Design review of a minibinder against phosphotransferase system cellobiose-specific component IIA

Target sequence: MKLEEKVFGIIAEAGDAKSDIMYSLKKIKEGNYNEARTLISQSSKKLESASKIHIELLSEAMNSKDENTNFLVVHSEDHYSNAVFAQSLVSELIDIFEIIDPRNK

Starting binder sequence: MSGSEKAKEKKQRKAVIKRFKDQLKTLRTKVKNPRYKKSVDAALAKADKLEKQVESGSVDLDYLELKAEAVGAVVDALVWAENN

Folding the sequences together gives this model.
Amino acid sequence: MKLEEKVFGIIAEAGDAKSDIMYSLKKIKEGNYNEARTLISQSSKKLESASKIHIELLSEAMNSKDENTNFLVVHSEDHYSNAVFAQSLVSELIDIFEIIDPRNK
Amino acid sequence: MSGSEKAKEKKQRKAVIKRFKDQLKTLRTKVKNPRYKKSVDAALAKADKLEKQVESGSVDLDYLELKAEAVGAVVDALVWAENN
């Protein structure tokens, strides 16, 4: 009941965050570093929401005996971890590219 | 960008949003679990917000395609859960 809904919620929030993160790369290419950082900030709110659901899900998954439900939990964690990694990577790329961008001499 | 290129791009954005809204509506009619229908409705609500952004011109095609991919991930999970 609640467990599957939480799985879908994590995938939705993490996916939405990753979309903002990946879109911020376009803003980096355009030299729009402030917009890129705004997108990262927006993604942080979505990942915070996903993290809260994720903590609840982990507690419930420890008590689940349904293998299909446990498979869904692992899948949702893949989406969450992927988005967290993407955020960390792109945040560093914003800093690096702003420093080396010849348009910022 | 010419007026013709702007009209073509707007048409493309509308086609993308229509395609995944139609996929979600089709999924909603096939889903038997009421909790999964609630999750499809949440995805449809996000699609409705994107549609408004397309109409206002506040989003480009790259943004929309990335958001559509995020919705697609939820759809894939729902389809799997319904069939398993």

All structures and binding outcomes here are computed predictions rather than assay measurements.

Candidate 1. Y63→L, in the binder's third helix, is predicted to improve binding over the starting design. Leucine rests against target Y23 as tyrosine did, suggesting that a smaller aliphatic group serves this surface well. Elsewhere, binder A81 shifts from target F8 to L72, and binder K46 loses its salt bridge to target E13. This candidate becomes the incumbent.

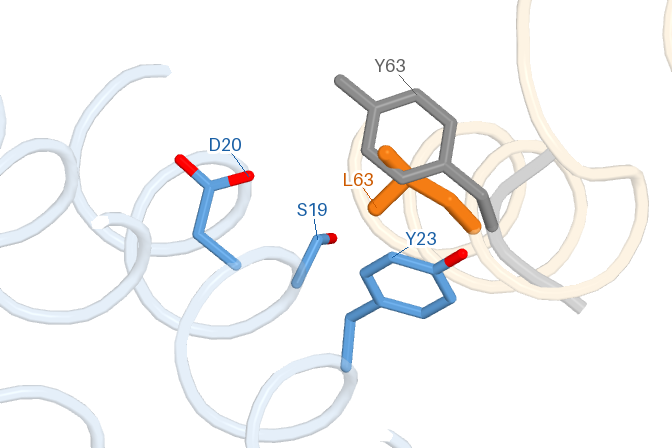
Y63→L near target S19, D20 and Y23, with the old side chain gray, the new one orange and target residues blue. These views use one predicted model apiece and draw its polar contacts as dashes; some don't hold up in repeat predictions, and the text doesn't count them.

Candidate 2. E9→K + N84→Q ranks higher and takes over as incumbent. Position 9, in the first helix, has no consistent target contact in either form. At the binder's C-terminus, the longer glutamine lies against target N68, replacing a backbone hydrogen bond, while binder R35 gains a hydrogen bond to target T69. Neither substitution can be credited alone.

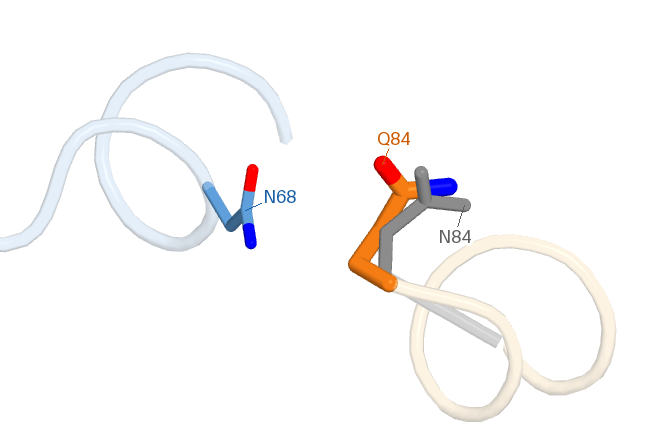
N84→Q beside target N68.

Candidate 3. A73→D, in the third helix, leaves predicted binding essentially unchanged. Alanine only grazes target I11 and H79, whereas aspartate reaches far enough to rest on H79. The site appears to tolerate a small acid without rewarding it, and the incumbent stays.

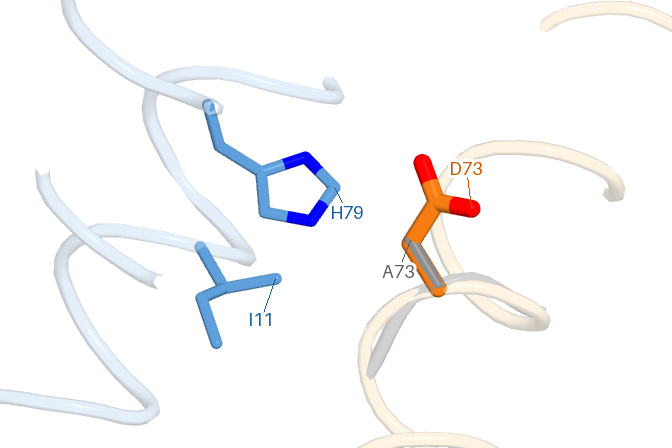
A73→D near target I11 and H79.

Candidate 4. R35→K, in the loop before the second helix, ranks level with the incumbent and is not adopted. Lysine keeps arginine's packing against target E4 and its salt bridges to target E4 and D66, but drops the hydrogen bond to T69. Either cation seems to suit this acidic patch.

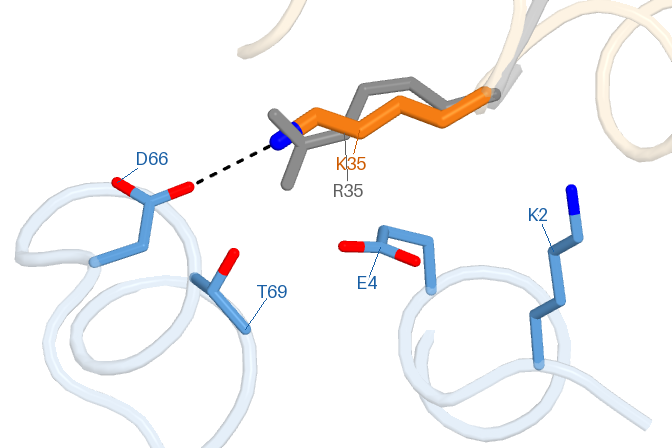
R35→K among target K2, E4, D66 and T69.

Candidate 5. R35→Q + D62→E is predicted to impair binding severely. Neutral glutamine gives up the links to target E4, D66 and T69 and lies against K2 instead. In the third helix, E62 preserves aspartate's packing and salt bridge with target K26. Since lysine is tolerated at 35, lost charge is the likelier cause, though the pairing leaves that unproven.

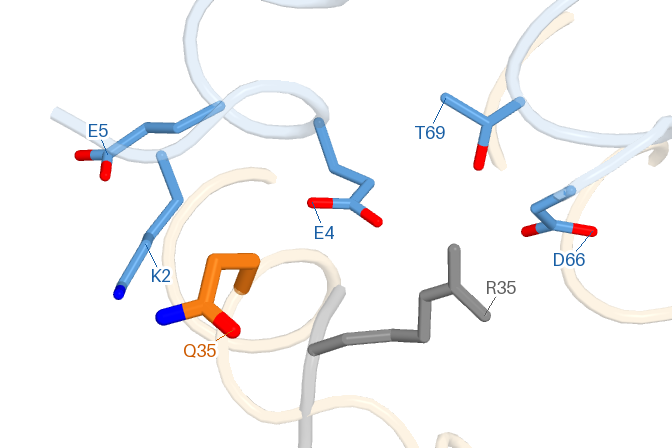
R35→Q with target K2, E4, D66 and T69.

Candidate 6. L78→I + W80→F, both late in the third helix, ranks lower. Isoleucine still meets target F8, and phenylalanine keeps target F71 and L72 but no longer reaches N68. Binder R35 also loses its packing on target E4 and its links to D66 and T69. The smaller ring or the differently branched side chain could be responsible.

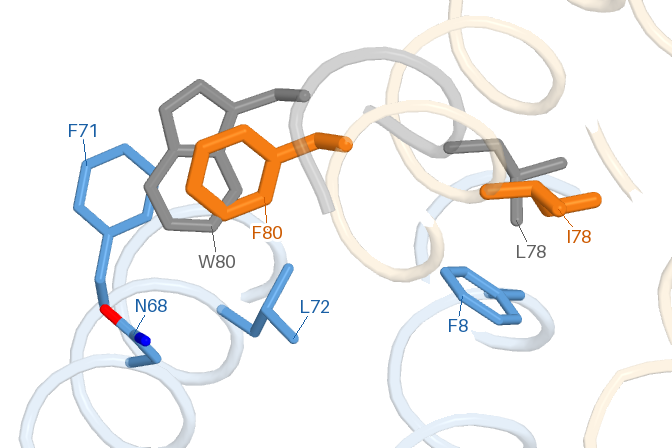
L78→I + W80→F near target F8, N68, F71 and L72.

Candidate 7. With A73→D + W80→Y, predicted binding holds steady, and the incumbent is retained. D73 again touches target H79. Tyrosine covers target F71 and L72 without N68, and binder R35 releases target D66 and T69. These losses also occur in candidate 6, so they probably do not explain its decline, and suspicion shifts toward L78→I.

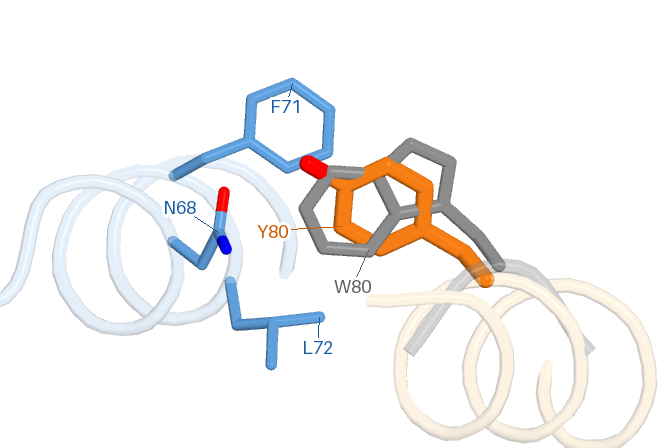
W80→Y beside target N68, F71 and L72.

Candidate 8. K38→F + L78→I is predicted to impair binding. In the second helix, phenylalanine lies against target E5 as lysine did, though without a complementary charge. I78 stays on target F8, and binder R35 loses the same contacts as in candidate 6. Both candidates carrying I78 fall behind, perhaps because branching near the backbone suits this helix less well than leucine.

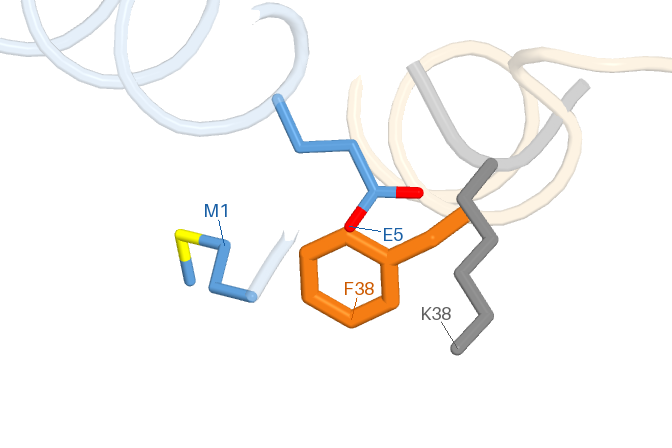
K38→F near target M1 and E5.

Candidate 9. A81→R, near the end of the third helix, ranks below the incumbent. Arginine keeps alanine's contact with target L72 and adds packing and a salt bridge with target E4. Binder K38 also pairs with target E5, but binder R35 loses both E4 and D66. The new arginine appears to compete with R35 for the same acid, making the added salt bridge a poor trade.

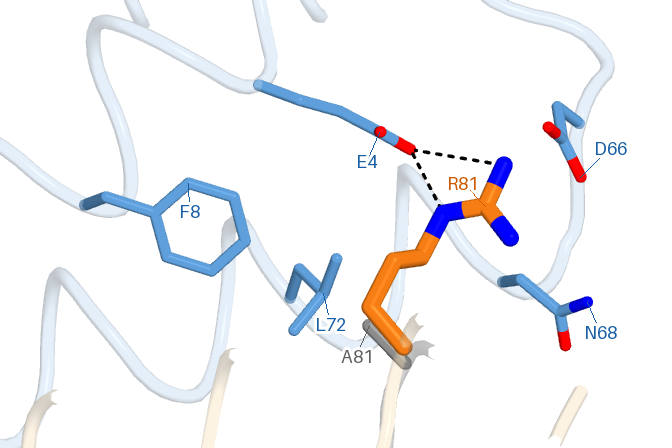
A81→R among target E4, F8, D66 and L72.

Candidate 10. For Y36→H + W80→S, the ranking is far lower. In the loop, histidine retains target F8 but loses tyrosine's contact with E4. Serine has no lasting contact where tryptophan covered target N68, F71 and L72. Binder R35 also loses target D66 and T69, and binder K38 leaves target E5. Shrinking two neighboring aromatic contacts at once may be too much, but their shares cannot be separated.

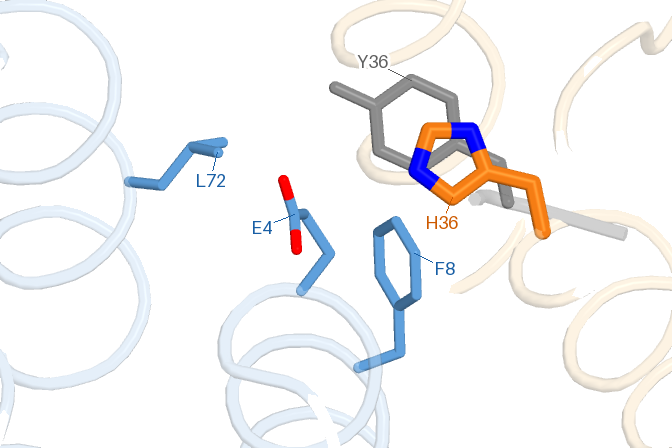
Y36→H near target E4, F8 and L72.

Candidate 11. D60→E + L78→R is predicted to impair binding sharply. The variant has no reliable placement on the target, so its contacts cannot be read. In the incumbent, D60, in the loop before the third helix, hydrogen-bonds to target Y23 and pairs with K26, while L78 rests on target F8. A longer acid could upset the first arrangement, and a charge could disrupt the hydrophobic packing of the second.

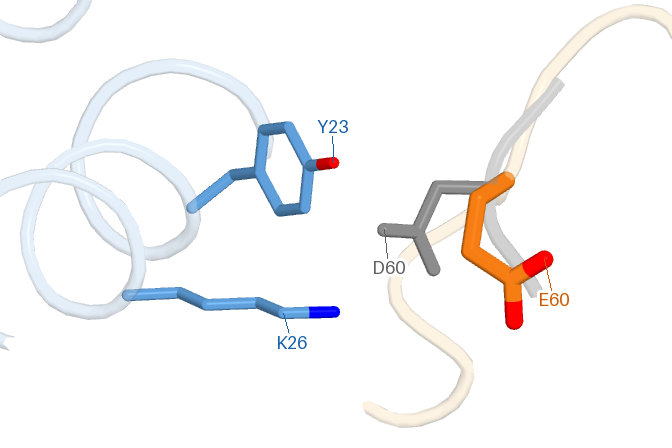
D60→E near target Y23 and K26, with the variant laid onto the earlier design's pose.

Candidate 12. L66→K + A77→V, both in the third helix, ranks lower. Lysine preserves leucine's packing on target S19, M22 and Y23 and the backbone hydrogen bond to S19, but brings a charge to a largely nonpolar patch. Valine extends alanine's contact with target F8 to I11 and H75, and binder R35 loses target T69. Misplaced charge or crowding could account for the decline.

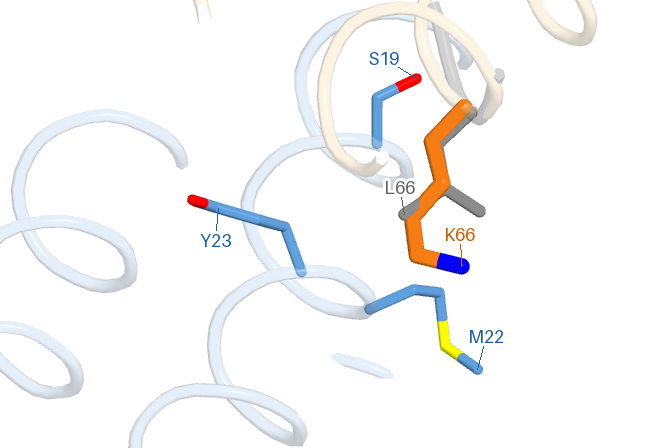
L66→K against target S19, M22 and Y23.

Candidate 13. L24→K + V75→I is predicted to improve binding, and both substitutions pass into a new incumbent. Neither position, in the first and third helices respectively, touches the target consistently before or after. Binder K46 gains a salt bridge to target D16, while binder R35 loses its packing on target E4 and its bond to T69. The contacts do not clearly explain the gain, which may arise within the binder's own fold.

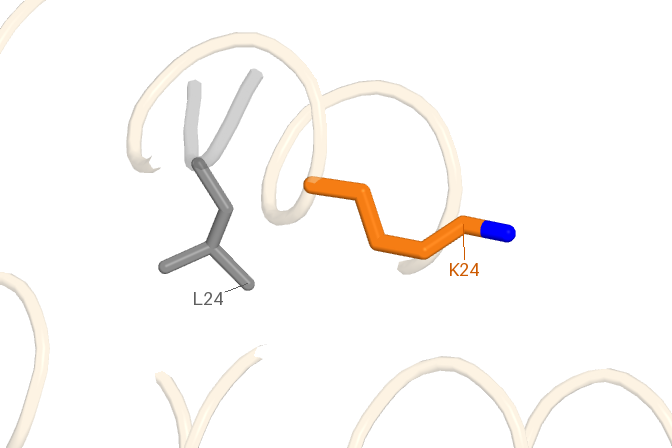
L24→K, with the old binder laid onto the new pose and no target residue close enough to draw.

Candidate 14. K38→P + Q84→H makes no appreciable difference to the ranking and is set aside. Proline still touches target E5, so a positive charge seems unnecessary at binder position 38. The terminal histidine exchanges glutamine's packing on target N68 for a backbone hydrogen bond to it.

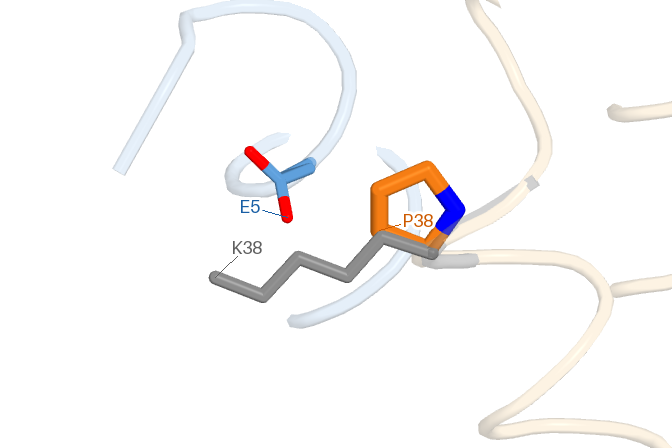
K38→P beside target E5.

Candidate 15. K38→H + W80→H ranks alongside the incumbent, which remains in place. H38 maintains the contact with target E5, but H80 keeps none of tryptophan's steady contacts with target N68, F71 and L72. Unless H38 compensates, that packing matters less than its extent suggests, and its loss alone would not explain candidate 10.

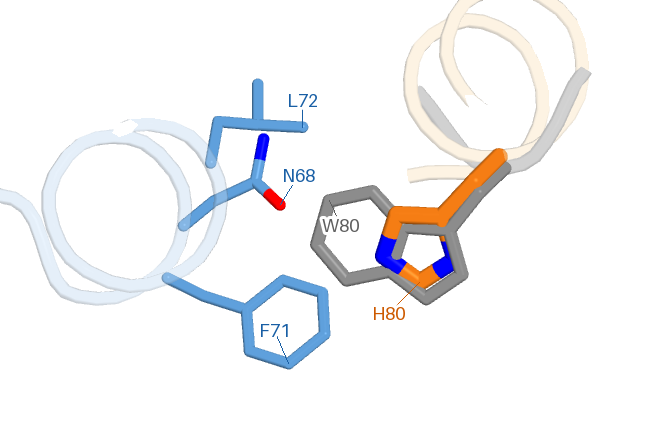
W80→H near target N68, F71 and L72.

Candidate 16. Predicted binding is impaired by L66→H + A77→L. Histidine keeps leucine's contacts with target S19, M22 and Y23, while L77 reaches beyond target F8 to I11, L72 and H75. As in candidate 12, a more polar residue at 66 accompanies a larger one at 77, and broader contact brings no benefit. Either substitution could carry the cost.

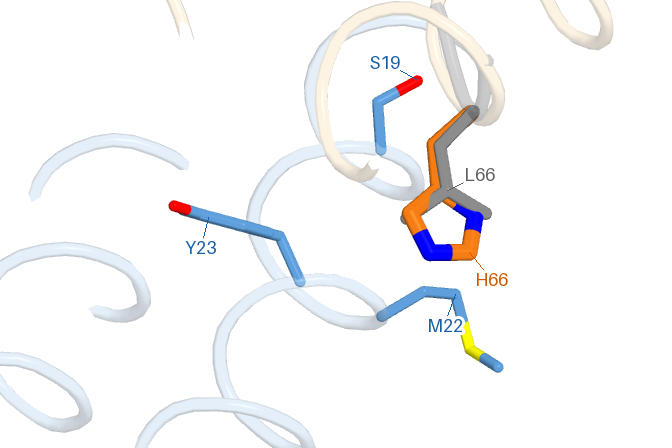
L66→H against target S19, M22 and Y23.

Candidate 17. K67→I + A73→E, both in the third helix, ranks far below the incumbent. The binder adopts a different pose, with I67 on target L25 and L89 and E73 on target K29 rather than near I11 and H79. The salt bridges from binder K67 to target D16 and D20 are gone. Since an acid at 73 is tolerated as aspartate, these bridges plausibly hold the helix in register, although the longer glutamate may contribute to the shift.

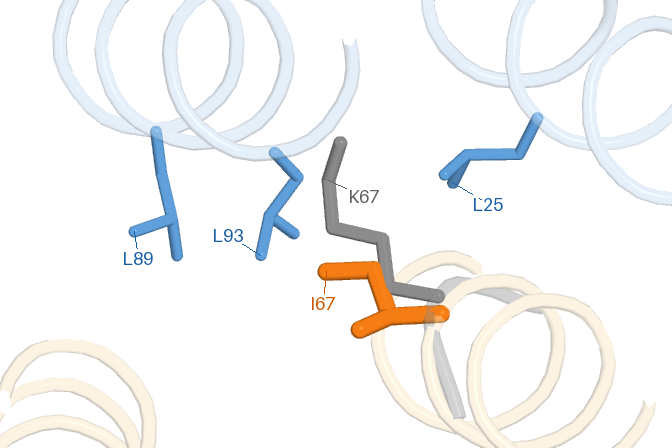
K67→I near target L25, L89 and L93, with the old binder laid onto the new pose.

Candidate 18. L63→V + W80→I is predicted to impair binding. Valine still touches target Y23, while isoleucine loses tryptophan's hold on target N68, F71 and L72. Histidine sheds the same contacts without evident cost, so that loss is an incomplete explanation. Valine's shorter reach, or two β-branched residues in the third helix, may matter.

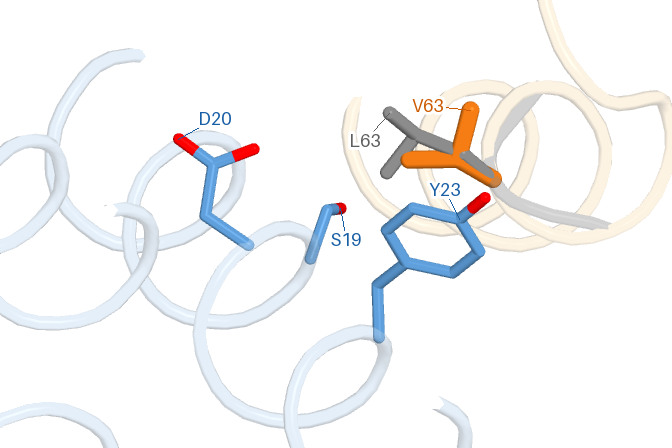
L63→V near target S19, D20 and Y23.

The best design overall is candidate 13, which ranks far higher than the start and has a confidently predicted interface. It carries E9→K + L24→K + Y63→L + V75→I + N84→Q.

Final binder sequence: MSGSEKAKKKKQRKAVIKRFKDQKKTLRTKVKNPRYKKSVDAALAKADKLEKQVESGSVDLDLLELKAEAVGAVIDALVWAENQ

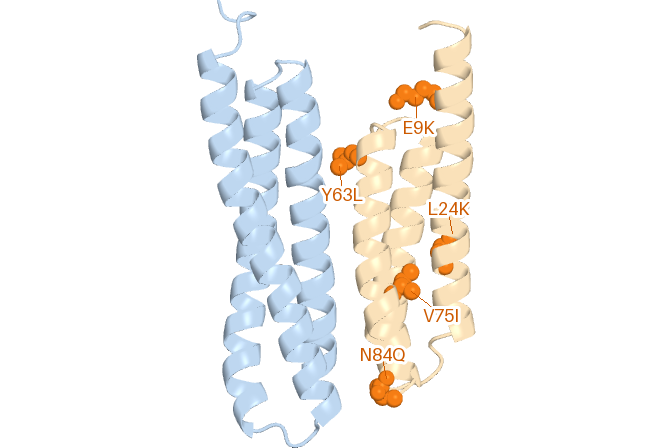
The final complex, with the target pale blue, the binder pale orange and side chains that differ from the start shown as orange spheres.

The predictions favor a binder that lays its third helix along the target with a nonpolar face. Binder L63 and L66 cover the patch around target Y23, and leucine at 63 is the only gain traced to a single substitution. Binder A70 sits over target G15 and V74 over I11 and A12, though neither is varied here. Target F8 is surrounded by binder Y36, S39, A77 and L78, where the better-ranked designs keep a tyrosine at 36, a small residue at 77 and leucine at 78.

Complementary charges flank this face. The favored arrangement has arginine or lysine at binder position 35 for target E4, binder K46 and K67 for target D16 and D20, and binder D60 and D62 for target K26. There is more latitude at binder positions 38 and 84, and at 80, where tyrosine and histidine appear tolerated in place of tryptophan.

The predictions argue against an arginine at 81 that competes for target E4. On the weaker evidence of paired substitutions, they also disfavor removing the positive charge at 35 or 67, replacing leucine at 78, and combining a polar residue at 66 with added bulk at 77.